The target is a putative galactitol-specific IIB component of a bacterial phosphotransferase system (PTS): MKKCKILCVCGSGTVSSAMVAGKITEQLNERGWEVHAVETSPNGVETALSGDTYDLIACVSPVYQDFGIPKVNAVGMLTGMSENQVIEECLKILDNK

The starting design is a 63-residue minibinder: MSEEEYYEYVLEVLKEQIEPSMNYIIENFETASEKDIENAISFLEGDLAEYIKVKRKLEELRQ

The two are predicted to dock like this:
Amino acid sequence: MKKCKILCVCGSGTVSSAMVAGKITEQLNERGWEVHAVETSPNGVETALSGDTYDLIACVSPVYQDFGIPKVNAVGMLTGMSENQVIEECLKILDNK
Amino acid sequence: MSEEEYYEYVLEVLKEQIEPSMNYIIENFETASEKDIENAISFLEGDLAEYIKVKRKLEELRQ
Repeated sequence: MKKCKILCVCGSGTVSSAMVAGKITEQLNERGWEVHAVETSPNGVETALSGDTYDLIACVSPVYQDFGIPKVNAVGMLTGMSENQVIEECLKILDNK
Repeated sequence: MSEEEYYEYVLEVLKEQIEPSMNYIIENFETASEKDIENAISFLEGDLAEYIKVKRKLEELRQ
């Protein structure tokens, strides 16, 4: 099983970043990826990236600054209406790492 | 939480993200890096597309 590490960014969802991270993890697991998901707020992104290496940043909340790590708009996991699109973007990144 | 209540919540989350994204672009499009502006545009576009879908779903639930 292939391994990846994903930083999930959510600023204020009480439908939590944990739910979005869980959905991404579950659906990527179905595609053969073992996922280590770490959750943070937008203000915590820089600190998280200084402490570890990540394959992508899944953004429920926007992160405008470029940190040299691919970003995916993950709001479709929150809405439930574009989950396949979010997962395909993640796979495109992960399959080229 | 009911399905209607959930989508009302999600709509508010999207609305609260869309306005700051517009403001970020307005304030920074002349001075920020091309990559940063392209990212901001992409996030705004995605959030607006989802907003429309959630609004439509909410209208369907309310008849």

The binder lays two helices across a site made mostly of target loops. At one end, binder F43 sits against the target's C59, P62, V63, Y64, K71 and N73. At the other, both helices meet the target's V75, L78, T79, M81 and S82. All structures and binding changes here come from computer predictions, not lab measurements. Each mutant is compared with the baseline, the best design so far.

Does the Y6I and K53L mutant bind more tightly or more loosely than the baseline? Far more loosely, by prediction. In the first helix, Y6 hydrogen-bonds to the backbone of target L78, while isoleucine finds no lasting contact. In the second, L53 still rests against target M81 but cannot make lysine's hydrogen bond to target S82. Binder E50 and V54 also lose their packing against target T79. Either mutation could be responsible.

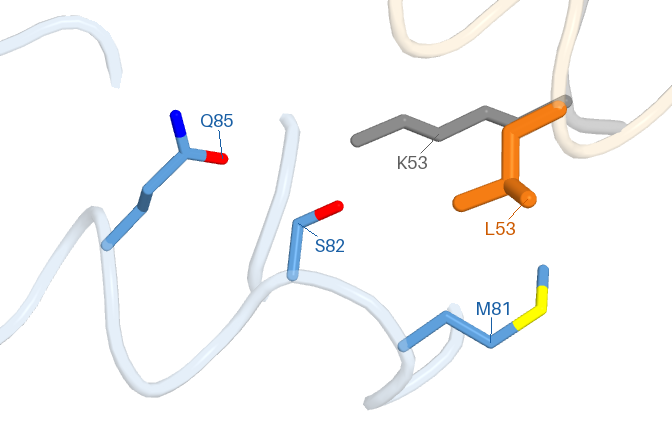
K53L beside target M81 and S82, with the old side chain gray, the new one orange and target residues blue. Dashes in these pictures mark polar contacts in a single prediction; the text follows the consensus of the predictions, so the two can differ.

Would you keep or drop a mutant with Y9L and E16Y? Drop it; predicted binding suffers. Both positions lie in the first helix. Y9 hydrogen-bonds to the backbone of target V15, and the shorter, nonpolar leucine makes no steady contact. Position 16 makes none before or after, so the lost tyrosine is the likelier cause.

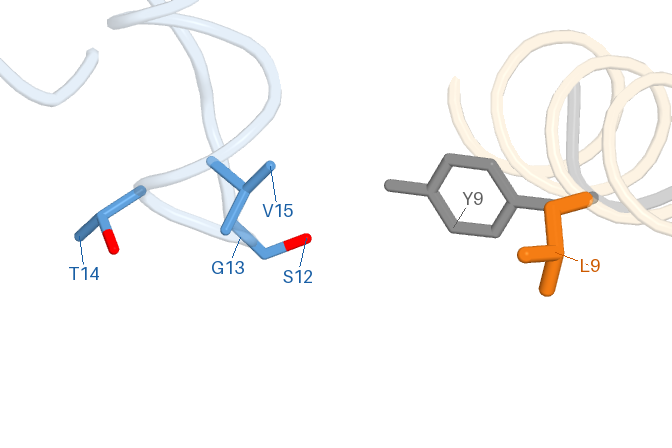
Y9L near target S12, G13, T14 and V15.

Would the binder do better or worse after Y24L and K53Y? Much worse, the prediction says. L24 stays against target Y64, though it has no aromatic ring to offer. Y53 keeps contact with target M81 and gives up the bond to target S82. Binder D36 also loses its bond to the backbone of target D66, and F43 its contact with target V63, which suggests a shift in how the binder sits.

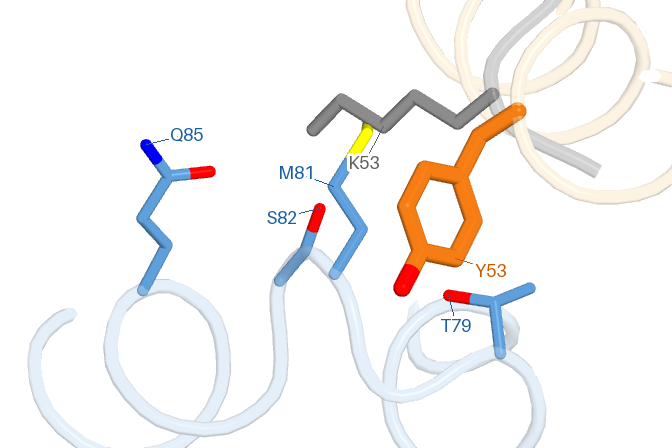
K53Y with target T79, M81, S82 and Q85.

Is the Y24F and K53I mutant better, worse or the same? About the same in predicted binding, so the baseline stays. Phenylalanine keeps a ring against target Y64, and isoleucine gives target M81 a hydrophobic partner. The bond from position 53 to target S82 disappears here too, so its loss alone is unlikely to explain the earlier setbacks.

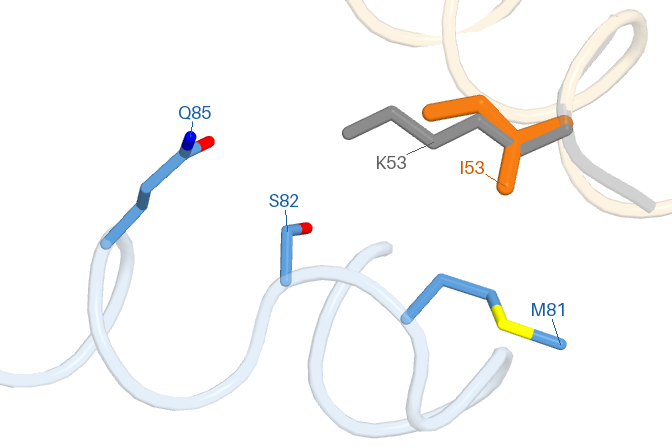
K53I next to target M81, S82 and Q85.

Does binding survive V13I and L14R intact? No, it is predicted to weaken sharply. In the baseline, these first-helix residues make hydrophobic contacts, V13 with target L78 and L14 with target V75. The mutant cannot be placed on the target with confidence, so its contacts are unknown. A charged arginine on this greasy patch is a plausible culprit, though V13I may contribute.

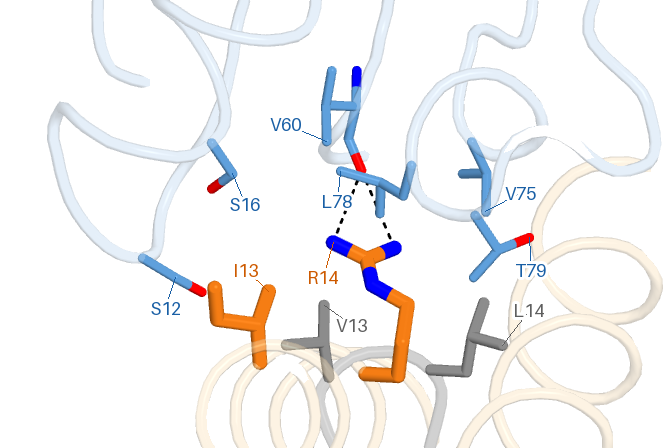
V13I and L14R with target V60, V75, L78 and T79.

With E50D and K53Q, is the hold tighter or looser? The computed hold is much looser. In the second helix, D50 retains the hydrogen bonds to target T79 and S82 but, being a carbon shorter, no longer lies against target V75. Q53 touches target M81 without bonding to S82. Farther along the helix, contacts with target D66 loosen, and binder D36 ends up close to that like charge. Both the shorter reach and the repulsion may matter.

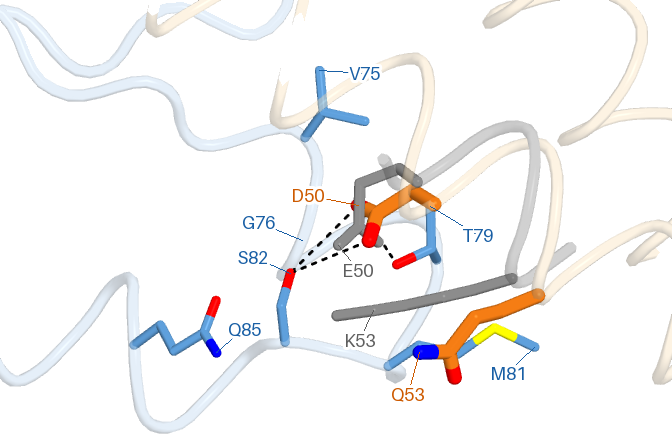
E50D and K53Q facing target V75, T79, M81 and S82.

Is a mutant with Y6R and D47H one to keep or to drop? One to drop; binding is expected to suffer. In the second helix, H47 preserves aspartate's hydrogen bond to target N73, adds one to the backbone of target V60 and meets target V75. However, binder Q17 loses its own bond to V60, and R6 only grazes target T79 where tyrosine bonded to the target's L78 backbone. The new contacts apparently fail to cover the losses.

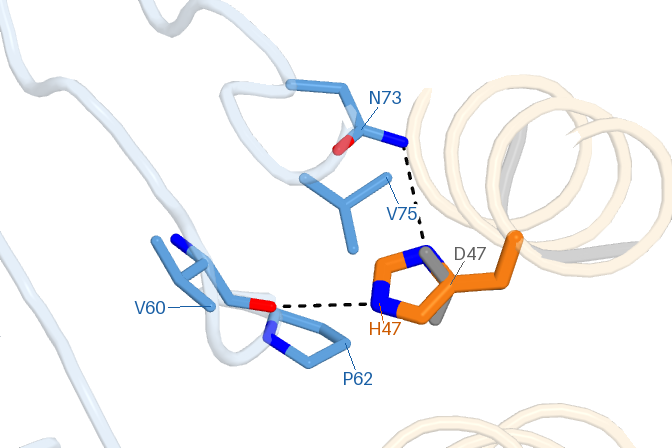
D47H among target V60, P62, N73 and V75.

Is binding better or worse after Y6L and L14E? Far worse, as modelled. Leucine lets go of the target's L78 backbone, so every replacement of Y6 so far has lost that bond and accompanied a decline, though never as a lone mutation. E14 still lies against target V75, but it puts a negative charge beside a hydrophobic side chain, which is probably costly too.

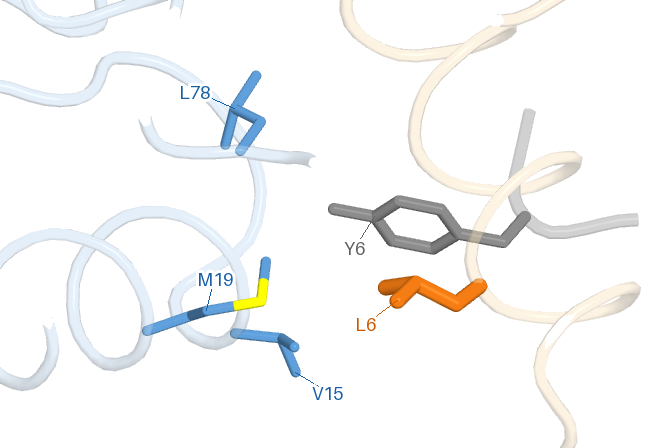
Y6L near target V15, M19 and L78.

How does the Y24F and S42E mutant compare: better, worse or the same? The prediction is about the same, and neither mutation is carried forward. F24 again sits against target Y64, suggesting that the tyrosine hydroxyl is dispensable. Position 42, in the second helix, only brushes target N73 as either residue. The salt bridge from binder K35 to target D66 is lost at no evident net cost.

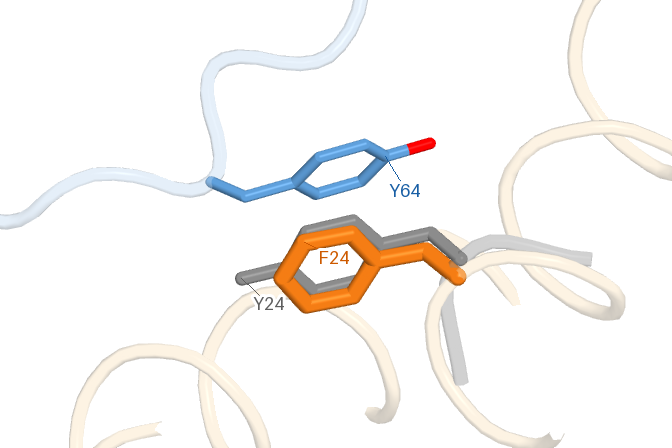
Y24F alongside target Y64.

Does binding come through P20M and E50Q intact? Yes, and it is predicted to improve, making this mutant the new baseline. Q50 has glutamate's length without its charge, and keeps both the packing against target V75 and T79 and the hydrogen bonds to T79 and S82. P20 skims target Y64, and M20 lightly meets target P62 as well. Such similar contacts do not explain the gain. Removing a proline may steady the first helix, or a neutral residue at 50 may be easier to bury.

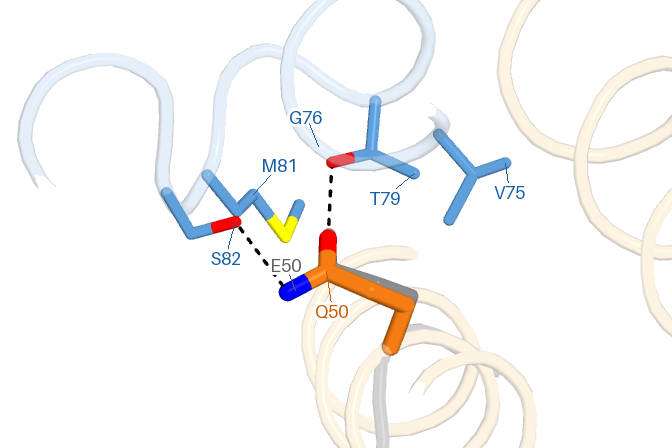
E50Q with target V75, G76, T79, M81 and S82.

Do Q17Y and D36S make the binder hold more tightly or more loosely? More tightly, according to the prediction, and both join the baseline. Q17 hydrogen-bonds to the backbone of target V60 and touches target P62. Tyrosine trades that bond for broader packing across the target's V60, S61 and P62. S36 gives up aspartate's contact with target Q65 and its bond to the D66 backbone, but also removes a negative charge near that acidic target residue. Either mutation could supply the benefit.

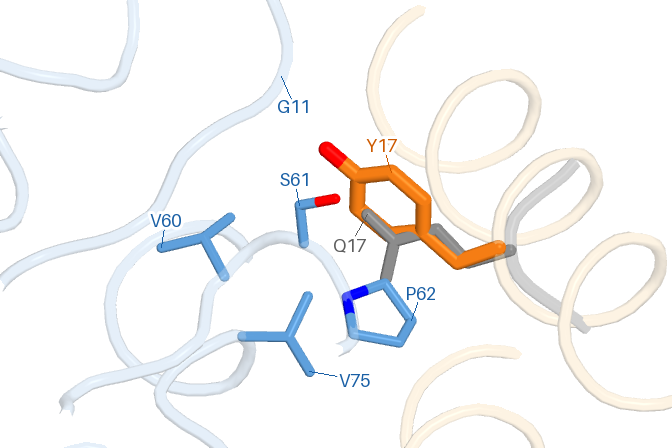
Q17Y beside target V60, S61 and P62.

Would you keep V13F and D47S, or drop them? Drop them; predicted binding suffers badly. V13 has only a glancing contact with target L78 in this baseline, and phenylalanine reaches target T14 and V15 instead. The short S47 loses the hydrogen bond to target N73 and hardly meets the surface. That bond may be worth more than the added packing, or the bulky ring may be a problem itself.

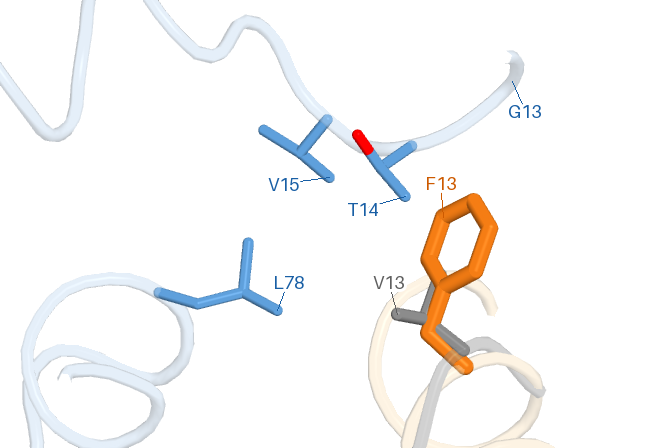
V13F near target G13, T14, V15 and L78.

Would the design bind better or worse with Y24F and F43Q? Worse, going by the prediction. F24 stays against target Y64, as it did in two mutants that changed little, so suspicion falls on position 43 in the second helix. Phenylalanine there spans target C59, P62, V63, Y64 and N73. Glutamine keeps only the packing against P62, and a hydrogen bond from its backbone to N73 seems a poor substitute for the ring.

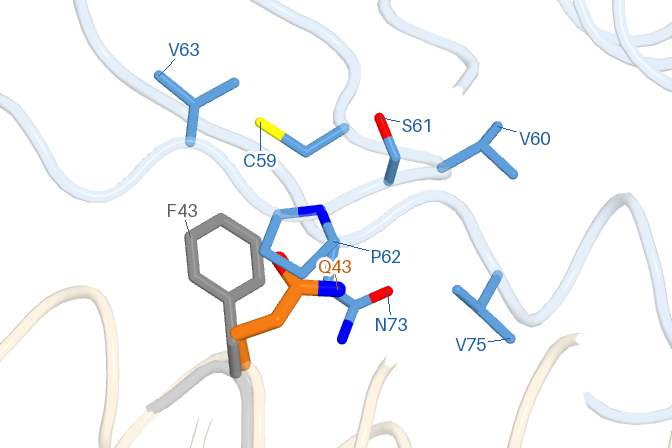
F43Q with target C59, P62, V63 and N73.

Is the Y17V and D47Q mutant better than the baseline, worse or the same? Far worse in computed binding. The small valine touches target P62 but no longer covers V60 and S61. Glutamine at 47, although able to hydrogen-bond, does not keep the bond to target N73. Binder S21 and N39 also lose contacts with target Y64. The middle of the interface appears to loosen on both helices at once.

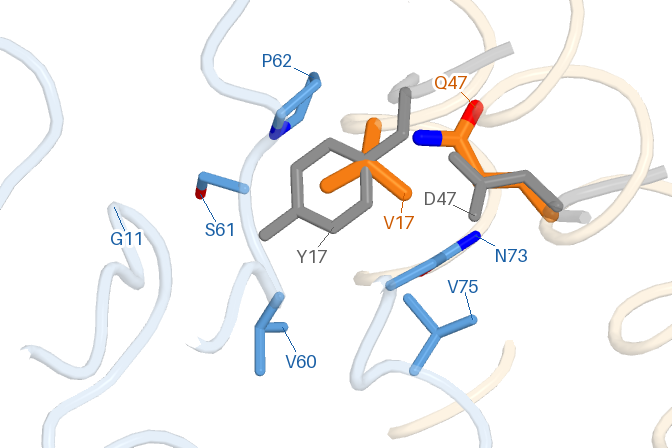
Y17V and D47Q around target V60, S61, P62 and N73.

Is binding left intact by F43Y and K57L? No, it is expected to weaken greatly. Y43 keeps phenylalanine's contacts and adds a hydrogen bond to the backbone of target V63, while L57, late in the second helix, touches target M81 as lysine did. These local contacts do not explain the drop. Elsewhere, binder D47 loses its bond to target N73, L14 leaves target V75 and Y7 leaves target M81, so the mutations may nudge the binder out of position.

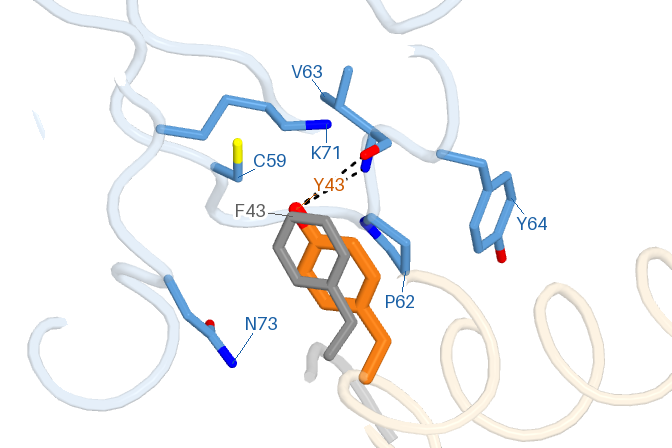
F43Y among target C59, P62, V63, Y64 and N73.

Does the F43V and V54Q mutant bind more tightly or more loosely? Much more loosely, the prediction says. Of the target patch that phenylalanine covers, valine reaches only P62. Farther along the second helix, the polar Q54 stays against target M81 but loses target T79, and binder Y7 slips off M81. Thinner hydrophobic packing at both ends of the site is the likely cause.

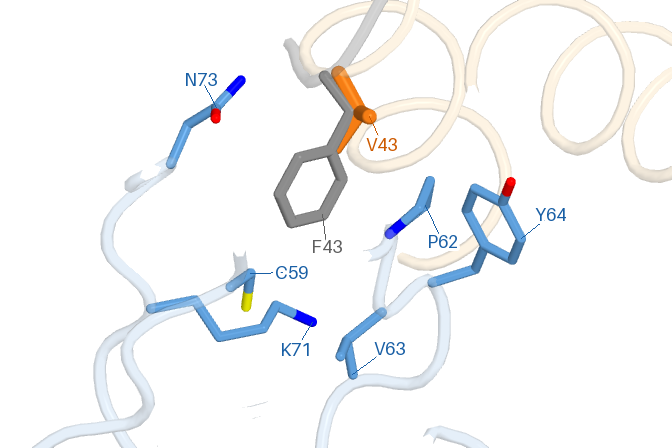
F43V with target C59, P62, V63, Y64 and N73.

The best design overall carries Q17Y, P20M, D36S and E50Q. It is predicted to bind far better than the starting design, and its interface is modelled with confidence.

Its sequence is: MSEEEYYEYVLEVLKEYIEMSMNYIIENFETASEKSIENAISFLEGDLAQYIKVKRKLEELRQ

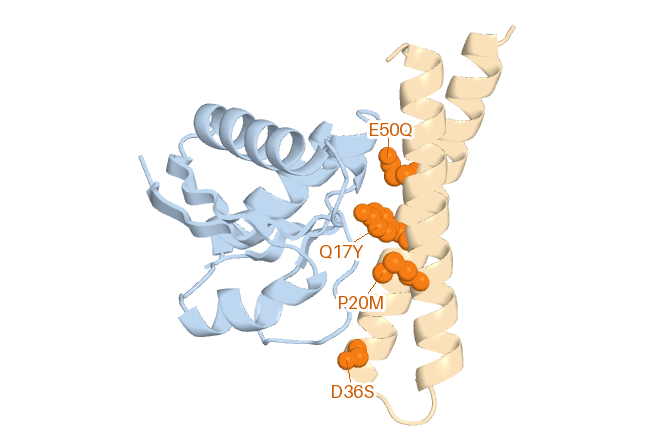
The final complex, with the target pale blue, the binder pale orange and the side chains that differ from the start as orange spheres.

So what does this target want from a binder? The predictions favor aromatic rings around the target loop from V60 to Y64: phenylalanine at binder position 43, tyrosine at 17, and either at 24. They also favor hydrogen bonds from side chains of the right reach, with binder Y6 meeting the target's L78 backbone, D47 meeting target N73, and Q50 meeting target T79 and S82. Binder V10, L14 and V54 provide hydrophobic cover for the target's V75, T79 and M81, and binder Y7, K53 and K57 also lean against M81. Methionine at 20 and serine at 36 belong to the favored design but make little contact.

Because the mutations come in pairs, each single-position preference is an inference. With that caution, the predictions argue against putting a charge at binder position 14, shrinking 17 or 50, and replacing Y6, F43 or D47. They also suggest that a new contact is a poor bargain when the hydrogen bond to target N73 or to the L78 backbone is lost along the way.